# Mutational analysis of a minibinder against an Immunity protein 63 domain

The binder covered a surface of helices and loops on an Immunity protein 63 domain-containing protein from Eubacteriales, where aromatic and aliphatic side chains lay among acidic ones. All structures and binding effects described here came from computation, and none was measured.

Target sequence: MLDTRYYEGYEGEGEVKVWSEENGNEDGIVIWIGFFNTILEGCFSSEFQKNGIIECYFNQDGFYDEKWEMKYPHIVLEELKRFNEKLLDTRNEEIIKKSKEVVEQLVSFINMAVRNEKNIYVEYD

Starting binder, 85 residues with two helices facing the target: EEEEEEEEEEEEEKEEEELMRPLLKMFRRLMRLLRKLRELRKALKKGSSEERREIKKEIKELKQQIYEKFQEIQEQAEKFAKKRN

Predicted structure:
Amino acid sequence: MLDTRYYEGYEGEGEVKVWSEENGNEDGIVIWIGFFNTILEGCFSSEFQKNGIIECYFNQDGFYDEKWEMKYPHIVLEELKRFNEKLLDTRNEEIIKKSKEVVEQLVSFINMAVRNEKNIYVEYD
Amino acid sequence: EEEEEEEEEEEEEKEEEELMRPLLKMFRRLMRLLRKLRELRKALKKGSSEERREIKKEIKELKQQIYEKFQEIQEQAEKFAKKRN
């Protein structure tokens, strides 16, 4: 089942889907590109993680051409746990609040998928 | 003495913020370029043969720009990390 709460109201704009497959069904989260970019901004660090979501997002054309397989979810979890709202350029409280919620949901989803030994994919559409 | 230590800590934090600020600014710009890249790819699907050729050229130039700027961020970030270690 896909959680679409963080894309509702943004139809027509870019969406980022983070998901795994279970018994032919997709489980995951669909995120407005604005929240996704806010999350990456908050996770920025001068110590870049090789094979993390930030590096791969830029090196693989933003995941637009084809889905990205998250081969090292522990690295992505470390990146997401760095989220610091003080780094954000925006002062929009709703954007900040929703982005923090998405970070929490992503961490929970990734941990669950790893525990269940599922592959995790990301795609920007 | 405590006031002197607090002033030294504030000065160090300000110096670190000054070093990180250009990197964050470049990072934000790169994210906007990726959003532009998506819009160009969407436009590519709708274009005529002539429009598609021009859009493909813009996509190639933008991808090169993104790659080069991201490499620059990584290099500057590595220099910053080495100074701290």

Each mutant was compared with the template, the best design up to that point.

## F27A, M31H and I73M

Binder F27 lay against target L40, E41, F44, I54 and F58, while M31 met target N37, E41 and F58, and I73 met target F48. The mutant ranked far worse and could not be placed reliably on the target. Losing the ring and adding polarity nearby may have disrupted hydrophobic packing.

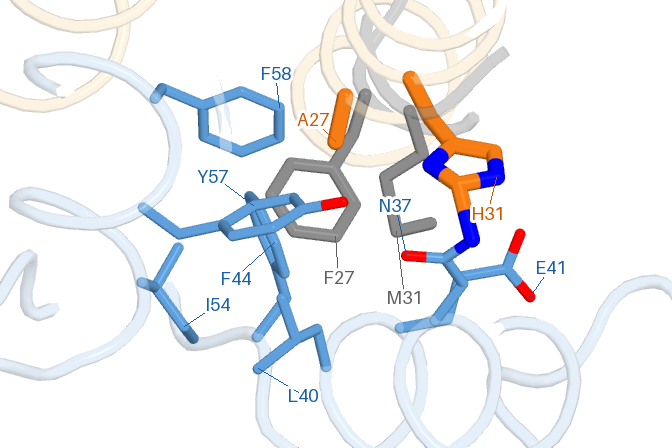
F27A and M31H near target L40, F44 and F58, with old side chains gray, new ones orange and target residues blue. In every panel, a dashed line is a polar contact in that particular model; the discussion ignores those that don't recur across predictions.

## F27Y, L30M and F80Y

Binder F27 and L30 both contacted target F58, and F80 rested on target S46. The modelled interface deteriorated. Y27 and M30 kept their partners, but Y80 only grazed S46, and binder R38 exchanged its hydrogen bond to the target D125 backbone for one to Y57. The altered side chains may have shifted the binder.

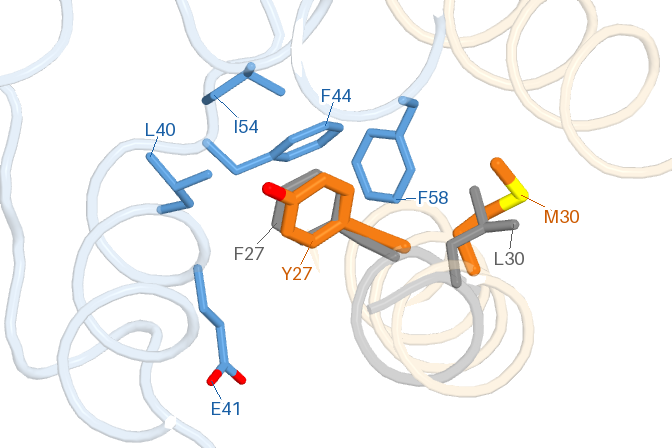
F27Y and L30M beside target L40, F44, I54 and F58.

## A81R

Binder A81, on the second helix, had no steady target contact. With arginine there, the design scored level with the template. R81 reached target S46 and E47 and hydrogen-bonded to the S46 backbone, but such peripheral contacts may barely repay the cost of ordering a long side chain.

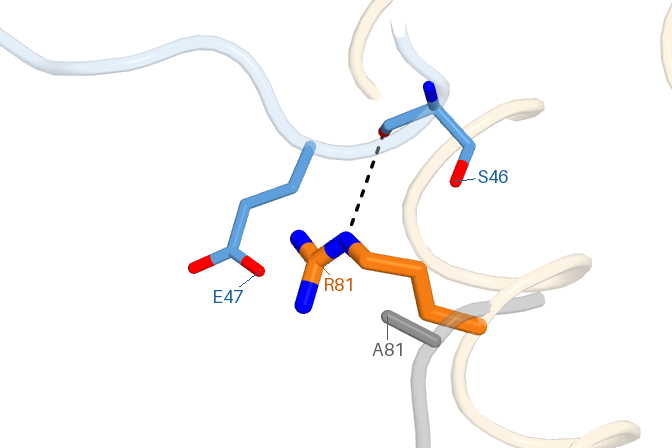
A81R beside target S46 and E47.

## R41K

On the first helix, binder R41 touched target Y64 and formed salt bridges with D61 and D65. Predicted binding was essentially unchanged by the mutation. Lysine kept the Y64 contact and D61 bridge, suggesting that one bridge sufficed.

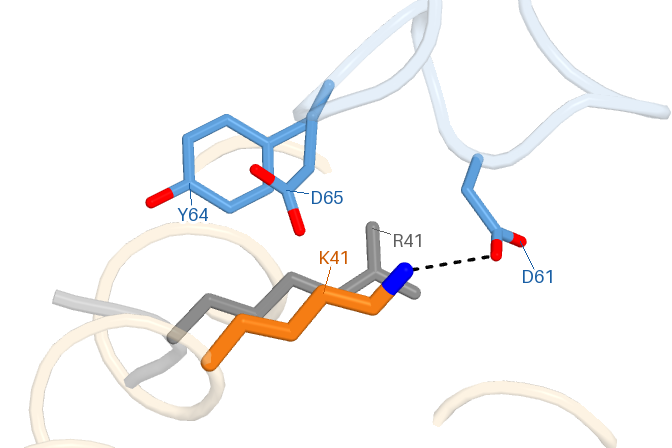
R41K with target D61, Y64 and D65.

## M31L

Binder M31 sat on the first helix against target N37, E41 and F58. Leucine was predicted to strengthen binding, and this mutant became the template. L31 kept those partners and added target L40 and Y57. Its branched, less flexible side chain probably fitted this largely hydrophobic site more snugly.

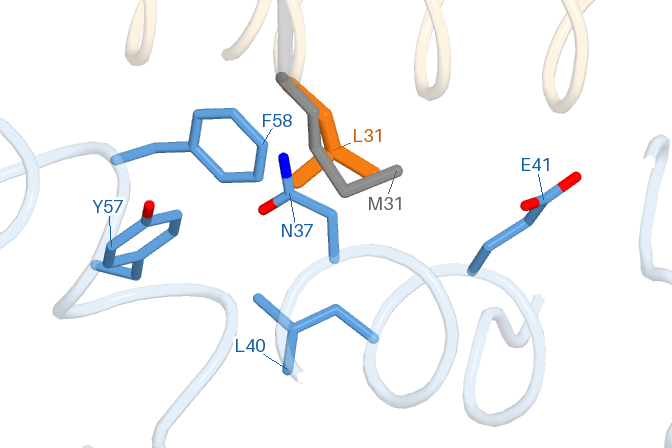
M31L among target N37, L40, E41, Y57 and F58.

## L34Q, R35V and I73L

Binder L34 contacted target Y57, F58, D61 and G62; R35 met target I33; and I73 lay against target F44 and F48. The modelled interface improved, and all three mutations were carried forward. Q34 hydrogen-bonded to the Y57 backbone while staying against Y57 and F58, V35 made only glancing contacts, and L73 kept both phenylalanines. The new hydrogen bond may have helped, although no mutation was tested alone.

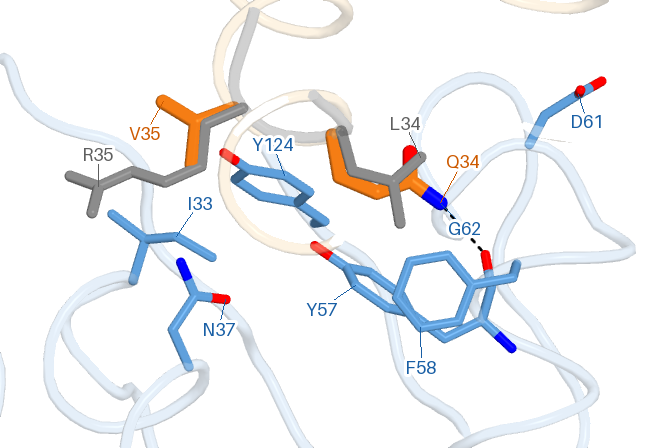
L34Q and R35V near target I33, Y57, F58 and D61.

## M20E, L37N and R38Q

Binder M20 touched target F44, L37 had no steady partner, and R38 contacted target G14, Y64 and Y124 and hydrogen-bonded to the D125 backbone. This mutant scored below the template. E20 lost F44 and Q38 lost D125, although N37 and Q38 hydrogen-bonded to target D61 and Y57, respectively. Those bonds apparently could not replace methionine's packing and arginine's reach.

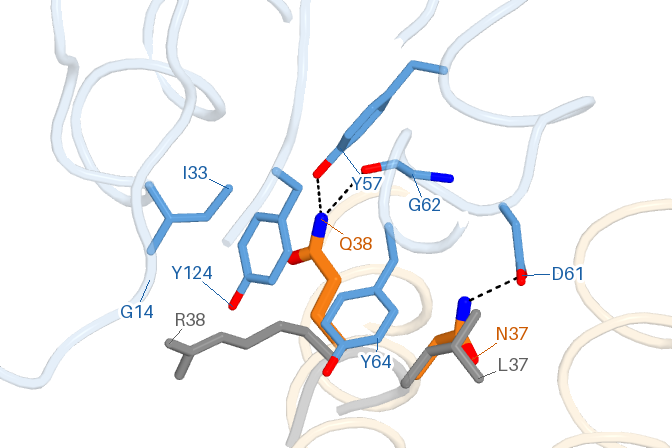
R38Q and L37N near target Y57, D61, Y64 and Y124.

## E6G, Q34M and R41K

Binder E6 lay in a loop without steady target contact, Q34 bonded to the target Y57 backbone, and R41 met target Y64 and D65. The ranking hardly moved. G6 remained unengaged, M34 lay against target Y57, F58 and D61, and K41 bridged D61 and D65. The hydrogen bond at position 34 thus seemed replaceable.

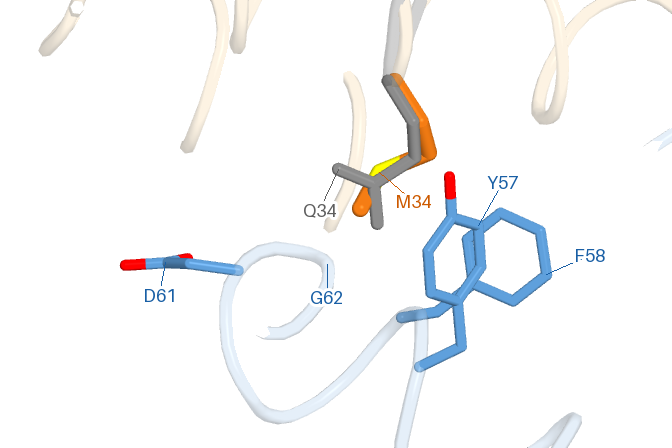
Q34M beside target Y57, F58 and D61.

## V35Q, R41A, K63R and F70A

Binder V35 grazed target I33, N37 and Y124, while R41 and K63 paired with target D65 and D61, respectively. F70 spanned target F48, E55, F58 and N59. The mutant scored far below the template. A70 scarcely reached F58 and A41 lost the salt bridge, whereas R63 kept its bridge and Q35 hydrogen-bonded to target N37. Removing the ring was a plausible cause, perhaps compounded by the lost charge.

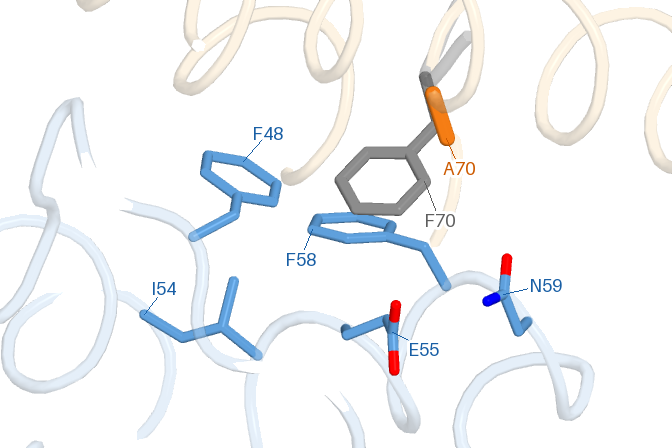
F70A facing target F48, E55, F58 and N59.

## L24K, L31H and L73Y

Binder L24 contacted target F44 and L87; L31 met target N37, L40, E41 and F58; and L73 touched target F44 and F48. The mutations were predicted to weaken binding greatly, and no dependable complex emerged. Charged or polar groups probably suited these sites poorly. Both mutants carrying H31 fared badly, though neither isolated it.

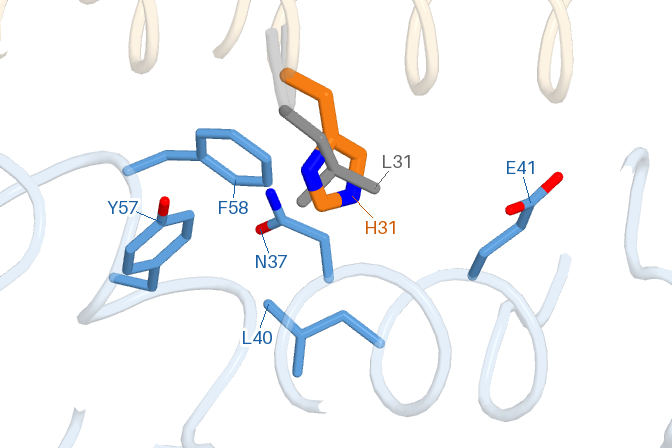
L31H among target N37, L40, E41 and F58.

## K63R, I66Q and Q74N

On the binder's second helix, K63 paired with target D61, I66 brushed target F58, and Q74 touched target F48. The mutant ranked worse. All three partners remained, and Q66 added a hydrogen bond to the F58 backbone. However, binder R41, F70 and A77 lost interactions with target D65, N59 and F48, respectively, suggesting a less favorable seating of the helices.

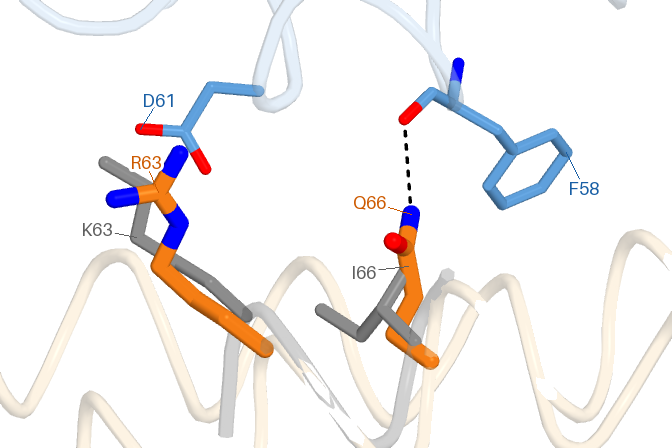
K63R and I66Q beside target F58 and D61.

## F27N, R28Y and R41Q

Binder F27 occupied the patch around target F44 and F58. R28 formed a salt bridge with target E41 and a hydrogen bond to the L87 backbone, and R41 paired with target D65. The design ranked far worse, with no reliable binding orientation. Removing aromatic packing together with two positive charges probably cost too much on this acidic surface.

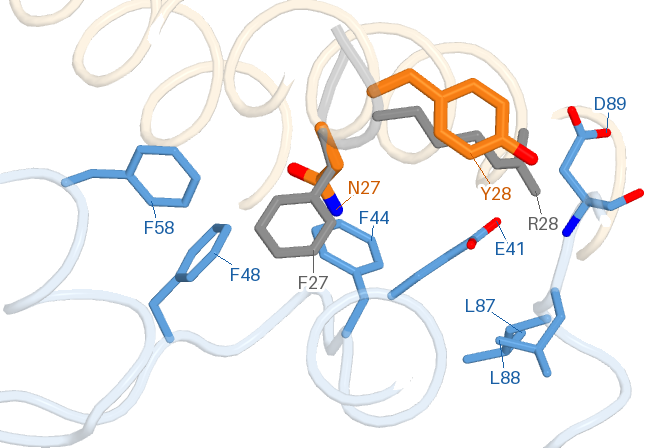
F27N and R28Y, laid onto the template's pose, near target E41, F44, F58 and L87.

## R41K on the updated template

Binder R41 now contacted target Y64 and bridged only D65. Lysine again left predicted binding about the same. It bridged both D61 and D65, so an extra salt bridge seemed worth little here, perhaps because water competed for the charges.

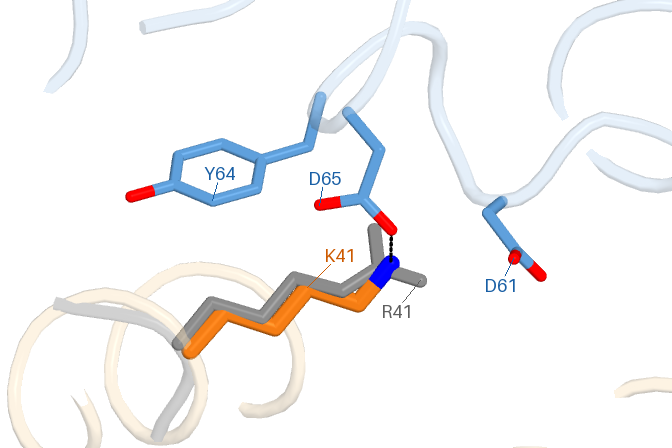
R41K near target D61, Y64 and D65.

## E17P, L24M, R41K and A81R

Binder E17 and A81 lacked steady contacts, L24 touched target F44 and L87, and R41 met target Y64 and D65. The mutant scored above the template and replaced it. P17 rested against target K86 and L87, M24 added target E41, K41 kept its partners, and R81 reached target S46 and E47. Binder E15 also gained a hydrogen bond to S46. Since R41K and A81R had each been neutral alone, the new packing at positions 17 and 24 was a likelier explanation, though a combined effect remained possible.

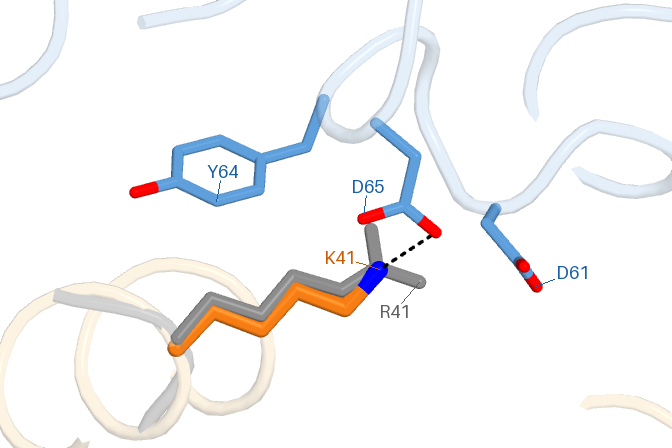
R41K alongside target D61, Y64 and D65.

## R29I

Binder R29, on the first helix, had no steady target partner. The mutant ranked alongside the template. Isoleucine made no contact either, consistent with a position outside the interface.

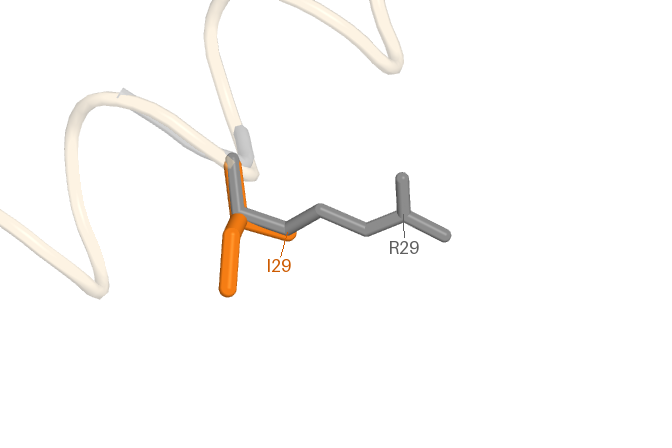
R29I, with no target residue close enough to be drawn.

## K42Q, L44A and Q74T

Binder K42 hydrogen-bonded to the target G12 backbone, L44 had no steady contact, and Q74 touched target F48. The modelled interface neither improved nor deteriorated appreciably, and the template was retained. Q42 lost the bond and only brushed target D125, while T74 grazed F48, suggesting that the original contacts contributed little.

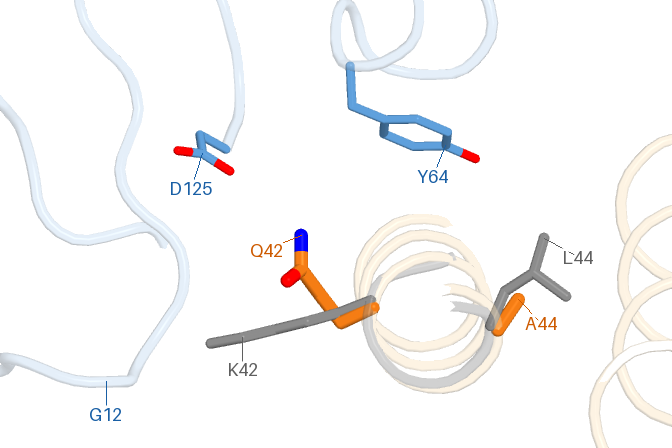
K42Q and L44A near target G12, Y64 and D125.

## What the predictions favored

The best design carried E17P, L24M, M31L, L34Q, R35V, R41K, I73L and A81R. It ranked far better than the starting binder, and its interface was predicted with confidence.

Final sequence: EEEEEEEEEEEEEKEEPELMRPLMKMFRRLLRLQVKLRELKKALKKGSSEERREIKKEIKELKQQIYEKFQELQEQAEKFRKKRN

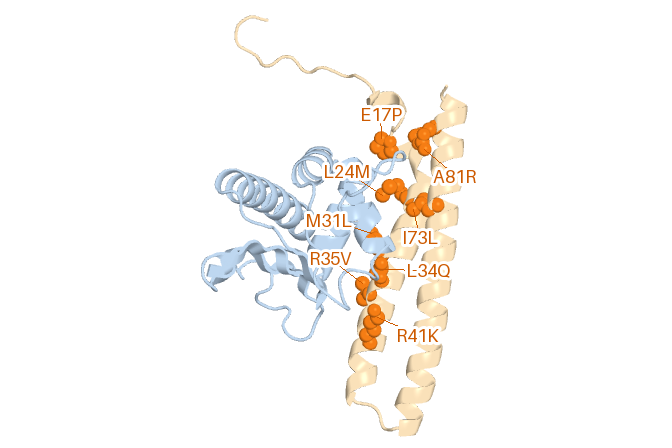
The final complex, with the target pale blue, the binder pale orange and mutated side chains as orange spheres.

The predictions favored hydrophobic coverage of target L40, F44, F48 and F58, using phenylalanines at binder positions 27 and 70 and nonpolar side chains at 20, 24, 31 and 73. Leucine at 31 had the clearest support, as the only mutation that improved the modelled interface alone. The other hydrophobic preferences were inferred from combined mutations.

Around this core, the favored binder placed R28 against target E41, R38 against the target D125 backbone, and positive charges at 41 and 63 near target D61 and D65. Binder position 41 accepted lysine or arginine, 34 appeared to accept glutamine or methionine, and proline at 17 accompanied a gain. Mutants that shrank the central phenylalanines, made the core more polar or removed R28 or R38 all ranked worse, and added hydrogen bonds did not appear to compensate for lost packing.